Interviewer: This site on a bacterial T9SS C-terminal target domain-containing protein mixes aromatic and aliphatic side chains with acids and lysines. How does a nanobody cover the greasy parts while accommodating the charges?

The target sequence is MLSVKPISENIPNEFQLYQNYPNPFNPSTEIKFSIPNDVHVNIRIYNLTGEEVLTLLDEDKTTGYYSIIFEGSNFASGVYFYKLEAGSFSDVKKMVLIK

The starting nanobody is QVQLQESGGGLVQAGGSLRLSCAASGNFSSLYLTGWYRQAPGKERELVASITIFGETNYADSVKGRFTISRDNAKNTVYLQMNSLKPEDTAVYYCAAEEYKGGPRRWPYEMDADYWGQGTQVTVSS

Here is the predicted structure of the unmutated complex.
Amino acid sequence: MLSVKPISENIPNEFQLYQNYPNPFNPSTEIKFSIPNDVHVNIRIYNLTGEEVLTLLDEDKTTGYYSIIFEGSNFASGVYFYKLEAGSFSDVKKMVLIK
Amino acid sequence: QVQLQESGGGLVQAGGSLRLSCAASGNFSSLYLTGWYRQAPGKERELVASITIFGETNYADSVKGRFTISRDNAKNTVYLQMNSLKPEDTAVYYCAAEEYKGGPRRWPYEMDADYWGQGTQVTVSS
């Protein structure tokens, strides 16, 4: 049985890391990403000096579009980076916490 | 815990407008996703519109361009402005909300509602 048209809205074609929203944020923001095949996913948060301050996500995920909230209440205002690692894919984005 | 109370339903002629309100009491700030479902006689309950705590919206295809969901954090209230109403919009409309539970969520947002209102009837006559 073959689908004539793939369901692209619910099944991504590629890995993607999206820019967080809102940005700048206070104190919470939403990080979106897409996973085109089953893989172990890791999201880490780093400060300006490159120091990891949080592992936000570290688990197996099936194909799909996902979001997760970063709670910034316990972190100082400033620039942070969030990095997605999923198999051989990786990407990093910058976000700005303004309290 | 959160309690949801709908208002604004009623009888309206086709082409008319109604504005539904969903007032929340309790810990409104714990709600990640708030929105409206509707259920017509003999049909399954369906998502109409939802809005995140960040203001991102989602709409059923059948209401896009006619309905607008909005959120007023000062009043702990979510609104559904329904314009260009059709007889097919006749249903009981339920306010629903999902608490943030941590961890990743599927996107775009389908609600896993933790709280439901009692419902308000909307009847659109032809």
């Amino acid at each position: 049985m073959l689908s004539v048209k793939p369901i692209s809205e619910n099944i991504p074609n590629e890995f993607q890391l999206y820019q967080n929203y809102p940005n700048p944020f206070n104190p919470s923001t939403e990080i979106k990403f897409s996973i085109p095949n089953d893989v172990h996913v890791n999201i880490r948060i780093y400060n300006l000096t490159g120091e990891e301050v949080l592992t936000l996500l570290d688990e197996d995920k099936t194909t799909g579009y996902y979001s997760i909230i970063f709670e910034g209440s316990n972190f100082a205002s400033g620039v942070y980076f969030y990095k997605l690692e999923a198999g051989s894919f990786s990407d990093v984005k910058k976000m700005v916490l303004i309290k | 815990q959160v309690q949801l109370q709908e208002s604004g339903g009623g009888l309206v002629q086709a082409g008319g407008s109604l504005r539904l309100s969903c007032a929340a009491s309790g810990n409104f700030s714990s709600l990640y996703l708030t929105g409206w479902y509707r259920q017509a006689p003999g049909k399954e309950r369906e998502l109409v519109a939802s809005i995140t705590i960040f203001g991102e919206t989602n709409y059923a295809d059948s209401v896009k361009g006619r309905f607008t969901i909005s959120r007023d954090n000062a009043k702990n209230t979510v609104y559904l402005q329904m314009n260009s109403l059709k007889p097919e919009d006749t249903a009981v409309y339920y306010c629903a909300a999902e608490e943030y539970k941590g961890g990743p969520r599927r996107w775009p947002y389908e609600m896993d509602a933790d709280y439901w209102g009692q419902g308000t009837q909307v009847t659109v006559s032809s």

Designer: The structures and binding effects here are all computed, and only experiments could confirm them. Numbering runs sequentially along each chain, with no antibody scheme.

Interviewer: Take P104V, R106P and W107F, in CDR3. What do the original residues touch?

Designer: Pro104 rests on target Leu57, Lys61 and Ile68. Arg106 hydrogen-bonds to target Thr62, Thr63 and Tyr66, and Trp107 lies against target Tyr18, Lys32, Tyr65 and Tyr66. The variant is predicted to bind more tightly, and all three carry forward. Val104 adds target Phe33 and Tyr66, Pro106 meets target Val4 and Pro6, and Phe107 trades Tyr18 for Ser67. Fuller nonpolar packing may help, but no substitution can be credited alone.

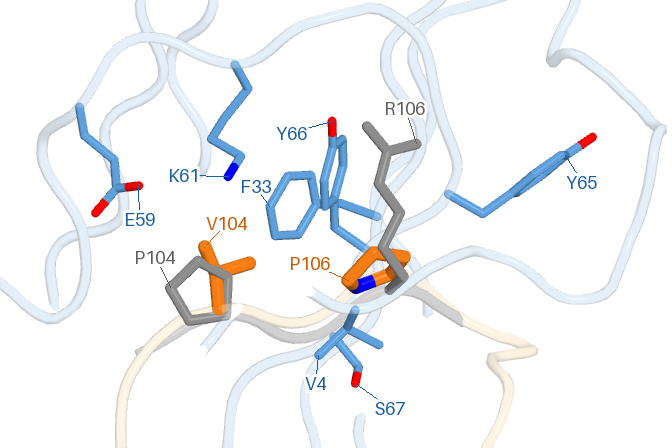
P104V and R106P near target Val4, Phe33, Lys61 and Tyr66, with old side chains gray, new ones orange and target residues blue. Throughout, dashed lines are the polar contacts of just the one model drawn; the text follows the consensus of the predictions, so the two can differ.

Interviewer: What about Y100K with P108T?

Designer: Tyr100 contacts target Ile69, and Pro108 target Ile7. Predicted binding is improved, so both stay. The nanobody repositions, with Lys100 keeping Ile69 and forming a salt bridge to target Glu71, while Thr108 grazes target Pro6. The charge pair may contribute, though it is not isolated.

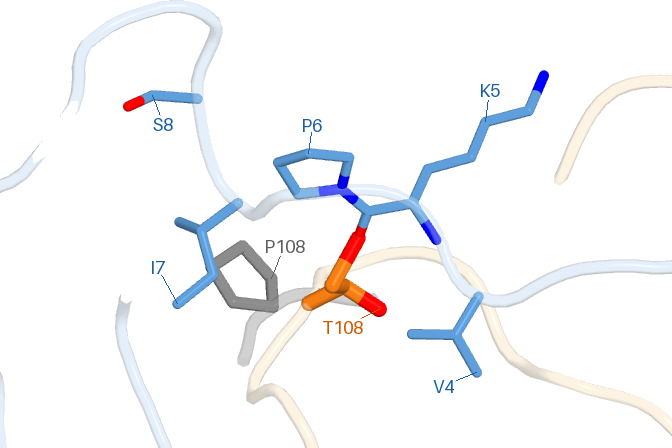
P108T beside target Lys5, Pro6 and Ile7.

Interviewer: And V104D with T108F?

Designer: Val104 sits among target Phe33, Leu57, Lys61, Tyr66 and Ile68, while Thr108 only brushes Pro6. This variant is predicted to bind more weakly. Asp104 pairs with Lys61 but loses most of the packing and approaches target Glu59, which probably repels it. Phe108 finds no lasting partner.

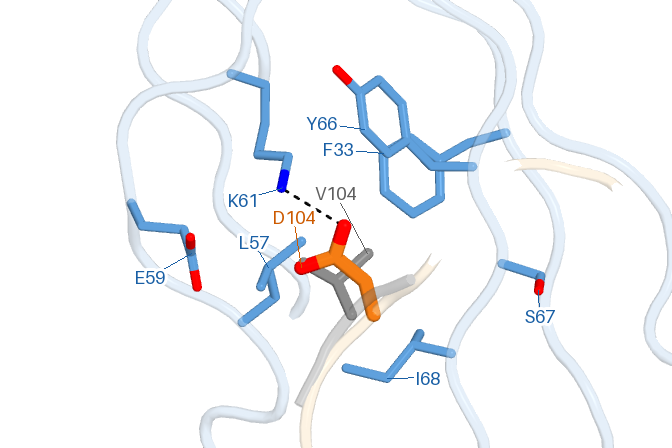
V104D among target Leu57, Glu59, Lys61 and Ile68.

Interviewer: Y109F removes a hydroxyl. Does that matter?

Designer: Tyr109 now just skims target Lys5 and Ile7. Predicted binding is essentially unchanged, and tyrosine stays. Phe109 makes no steady contact, so the hydroxyl seems to contribute little.

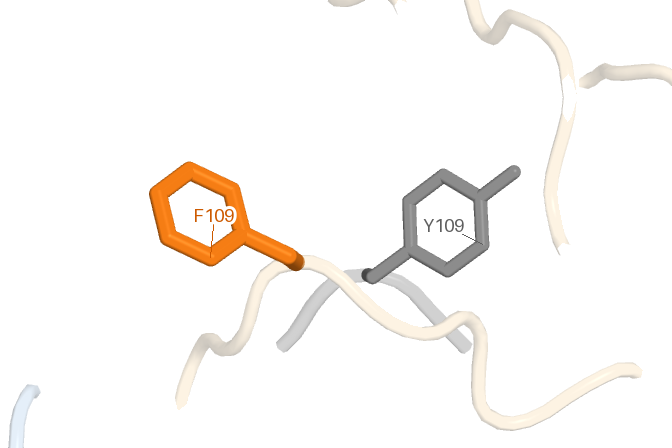
Y109F, with no target residue close enough to be drawn.

Interviewer: What does V104T do?

Designer: It swaps a methyl for a hydroxyl where valine meets the nonpolar patch and target Lys61. The variant is predicted to bind more tightly and becomes the best design so far. Despite some repositioning, Thr104 keeps valine's contacts and hydrogen-bonds to Lys61. It likely satisfies the lysine without bringing a charge near Glu59.

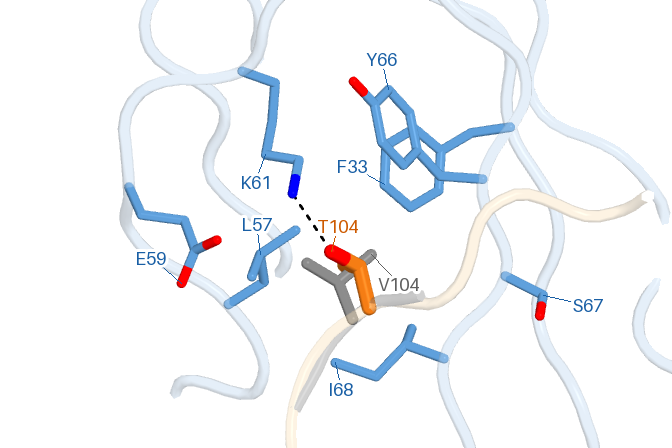
V104T among target Phe33, Leu57, Lys61 and Ile68.

Interviewer: Suppose T104D comes with F107W.

Designer: Thr104 has that packing and hydrogen bond, and Phe107 contacts target Lys32, Tyr65, Tyr66 and Ser67. Predicted binding is reduced. Trp107 reaches target Tyr18, but Asp104, though paired with Lys61, loses Phe33 and Tyr66 and again sits near Glu59. Aspartate is the likelier cause.

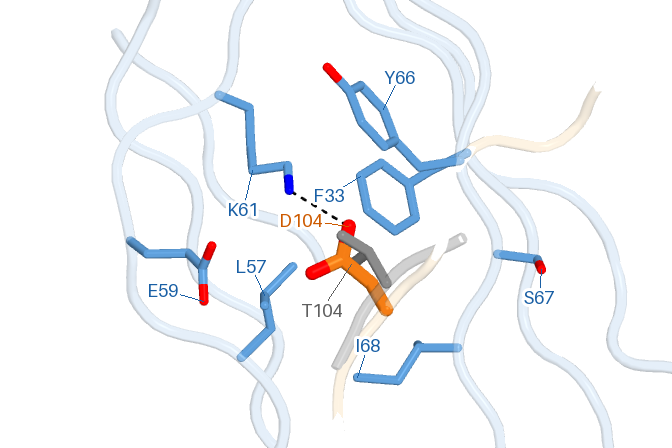
T104D near target Phe33, Glu59 and Lys61.

Interviewer: How about Y32N, P106A and F107L together?

Designer: Tyr32, in CDR1, leans on target Glu30 and hydrogen-bonds to it. Pro106 lightly touches target Tyr65 and Tyr66, and Phe107 lies against both. The variant is predicted to bind far more weakly. No reliable complex emerges, so contacts cannot apportion the loss.

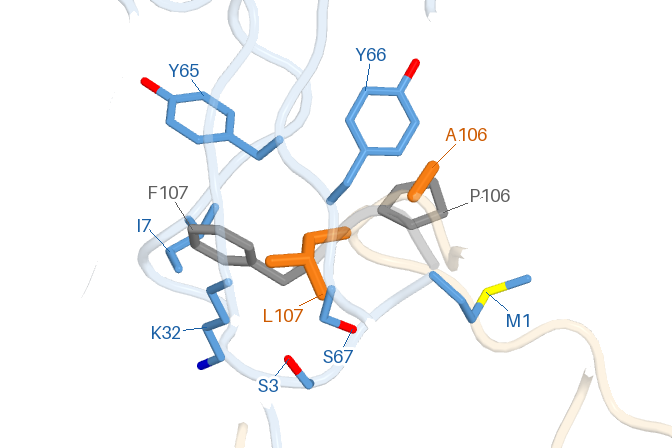
F107L and P106A near target Lys32, Tyr65 and Tyr66.

Interviewer: And Y32N with P106I?

Designer: That replaces the same Glu30 partner and lightly touching proline, leaving Phe107. Again predicted binding is greatly reduced, with no trustworthy arrangement to inspect. Asparagine may be too short to replace tyrosine, but both variants also remove Pro106, which may shape the loop.

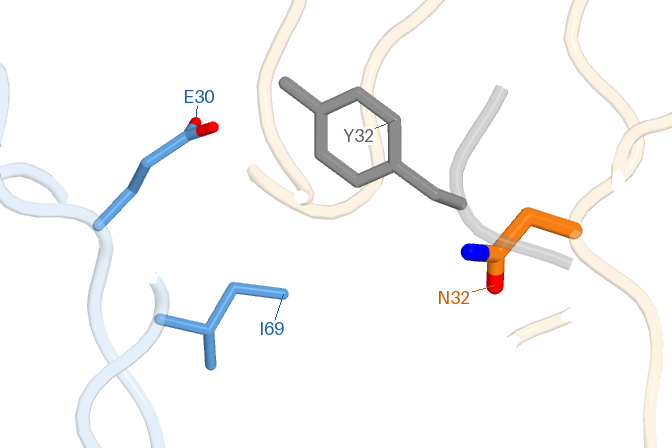
Y32N near target Glu30 and Ile69, with the variant laid onto the earlier design's pose.

Interviewer: What happens with F107W alone?

Designer: Phe107 covers target Lys32 and Tyr65 through Ser67, with a backbone hydrogen bond to Tyr65. Predicted binding is improved, and tryptophan is kept. The nanobody settles differently, and Thr104 loses Tyr66. Trp107 retains the backbone bond, reaches target Tyr18 and Val4, and hydrogen-bonds to Val4's backbone. Its larger ring and NH probably explain the gain, which also implicates Asp104 in the earlier pairing.

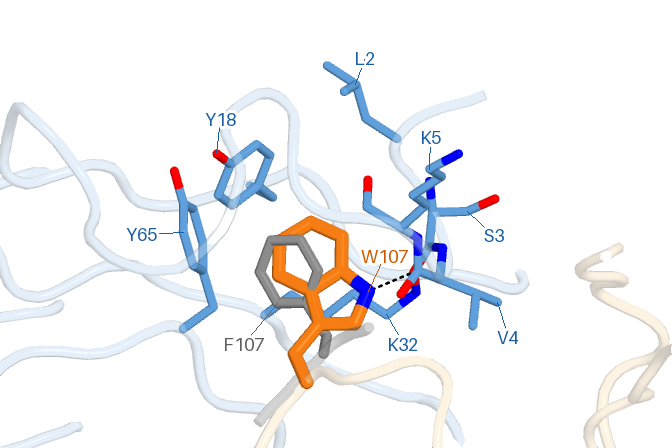
F107W among target Val4, Tyr18, Lys32 and Tyr65.

Interviewer: Consider E56D with W107Y.

Designer: Glu56, in CDR2, touches target Tyr21 and forms a salt bridge with target Lys32, close to the like-charged Glu30. Trp107 has the contacts just described. The pair is predicted to bind more weakly. Asp56 keeps the bridge but loses Tyr21, and Tyr107 loses Val4 and Tyr18. Either shorter reach could outweigh the contacts gained by binder Thr104 and Thr108.

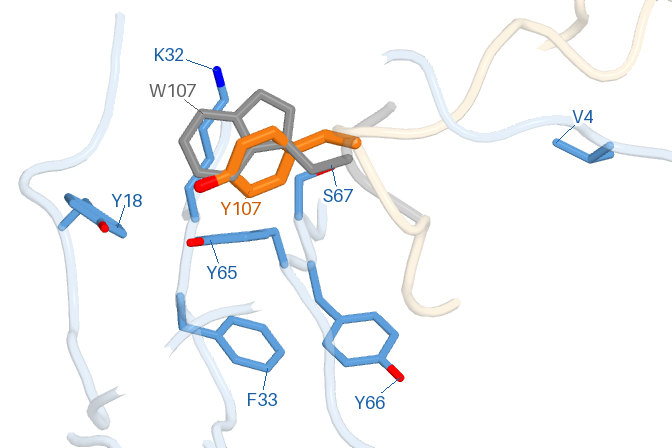
W107Y among target Val4, Tyr18, Lys32 and Tyr65.

Interviewer: What about F54E, also in CDR2?

Designer: Phe54 spreads across target Tyr21, Pro22, Ser28, Thr29, Glu30 and Ile69. Predicted binding is sharply reduced. In an altered orientation, Glu54 hydrogen-bonds to Ser28 but gives up Thr29, Glu30 and Ile69. A flexible acid likely covers this surface poorly, especially near Glu30.

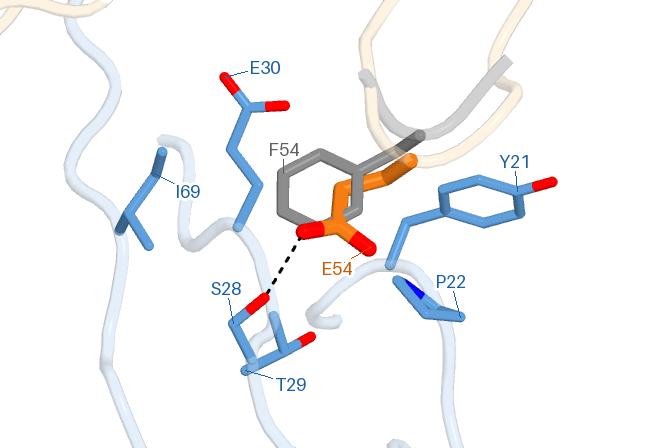
F54E near target Tyr21, Pro22, Ser28 and Glu30.

Interviewer: And T52I?

Designer: Thr52 has no regular contact with the target. The variant is predicted to bind more weakly. Ile52 only grazes target Glu30 and the nanobody moves, which leaves the cause unclear.

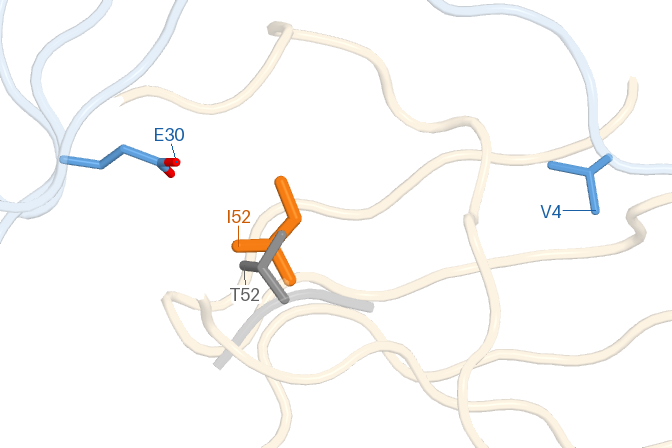
T52I near target Val4 and Glu30.

Interviewer: Does T57S make a difference?

Designer: Thr57 also stands clear of the target. Predicted binding is about the same, so threonine remains. Ser57 engages nothing either, and a new contact between Trp107 and target Ile7 brings no evident benefit.

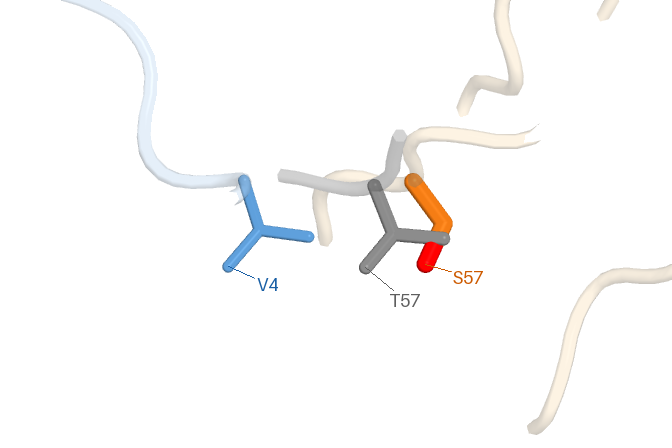
T57S with target Val4.

Interviewer: What of T52Y with P106Y?

Designer: Thr52 lacks a partner, and Pro106 brushes target Tyr65 and Tyr66. This combination is predicted to bind much more weakly. Tyr106 rests against Tyr66, while Tyr52 finds no steady contact. That does not explain the loss, though either ring might disturb its loop.

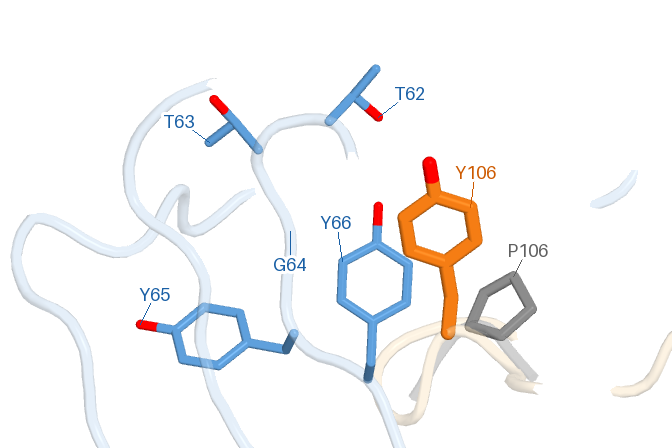
P106Y near target Thr63, Tyr65 and Tyr66.

Interviewer: How does T104K fare?

Designer: Thr104 nestles against target Phe33, Leu57 and Ile68 and hydrogen-bonds to Lys61. Predicted binding is greatly reduced. There is no dependable structure, but a long cation plausibly crowds the patch and repels Lys61.

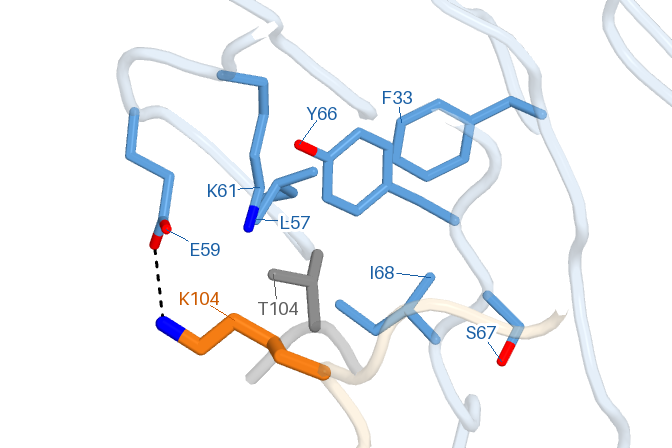
T104K among target Phe33, Leu57, Glu59 and Lys61.

Interviewer: And next door, G103V?

Designer: Gly103 makes glancing contact with target Ser67 and Ile68. With valine, the nanobody is predicted to bind more weakly. Val103 touches them just as lightly, while the complex rearranges and binder Trp107 and Thr108 gain contacts. The loop may need glycine's backbone freedom.

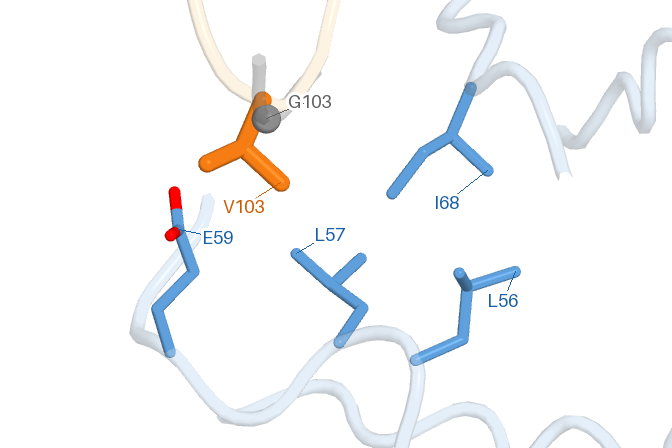
G103V near target Leu57, Glu59 and Ile68.

Interviewer: What about the smaller G103A?

Designer: Starting from the same glancing glycine, predicted binding is reduced again. Ala103 adds only a faint touch on target Glu59. That even a methyl has a cost fits a backbone preference for glycine.

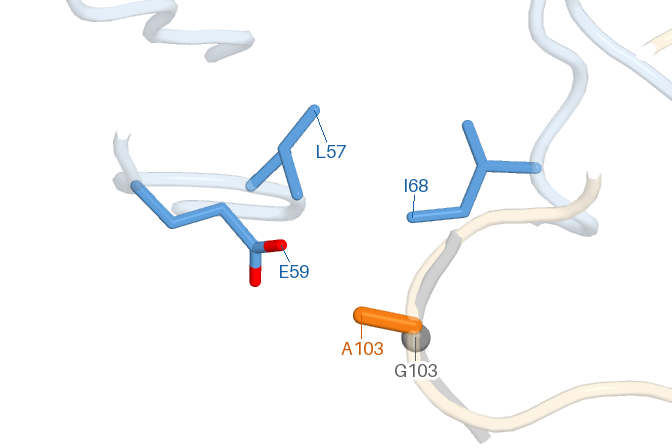
G103A near target Leu57, Glu59 and Ile68.

Interviewer: What does Y109F do in the best design so far?

Designer: Here Tyr109 rests against target Lys5. Predicted binding is effectively unchanged, and tyrosine is retained. Phe109 loses that contact as the nanobody shifts, suggesting it matters little.

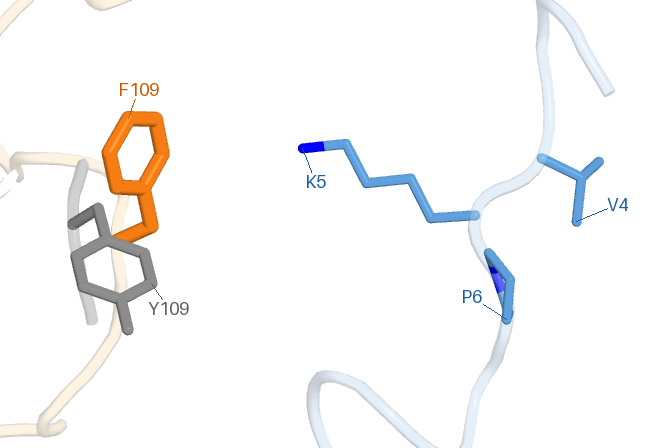
Y109F near target Val4, Lys5 and Pro6.

Interviewer: Which design comes out best overall?

Designer: The one carrying Y100K, P104T, R106P and P108T, with Trp107 restored. It is predicted to bind far more tightly than the start, with moderate confidence in the modelled interface.

Its sequence is QVQLQESGGGLVQAGGSLRLSCAASGNFSSLYLTGWYRQAPGKERELVASITIFGETNYADSVKGRFTISRDNAKNTVYLQMNSLKPEDTAVYYCAAEEKKGGTRPWTYEMDADYWGQGTQVTVSS

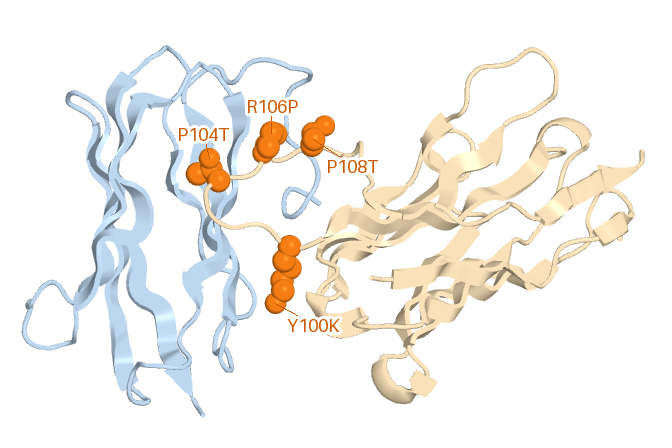
The whole final complex, with the target pale blue, the binder pale orange and side chains that differ from the start as orange spheres.

Interviewer: So what does this target want from a binder?

Designer: The predictions favor aromatic coverage, with Phe54 over the target's Pro22 and Ile69 region and Trp107 spanning target Val4, Tyr18, Lys32 and Tyr65. Binder Arg105 and Trp107 hydrogen-bond backbone to backbone with target Ser67 and Tyr65. Position 104 suits a compact, neutral side chain, with threonine both packing and bonding to target Lys61.

Tyr32 against target Glu30, Glu56 against target Lys32, and Pro106 look worth keeping, although none is changed alone. Lys100 still touches target Ile69, but its Glu71 bridge is absent from the final model. Positions 57 and 109 tolerate the conservative substitutions tried. The predictions disfavor either charge at 104, an acid at 54, extra bulk at 52 and replacing Gly103.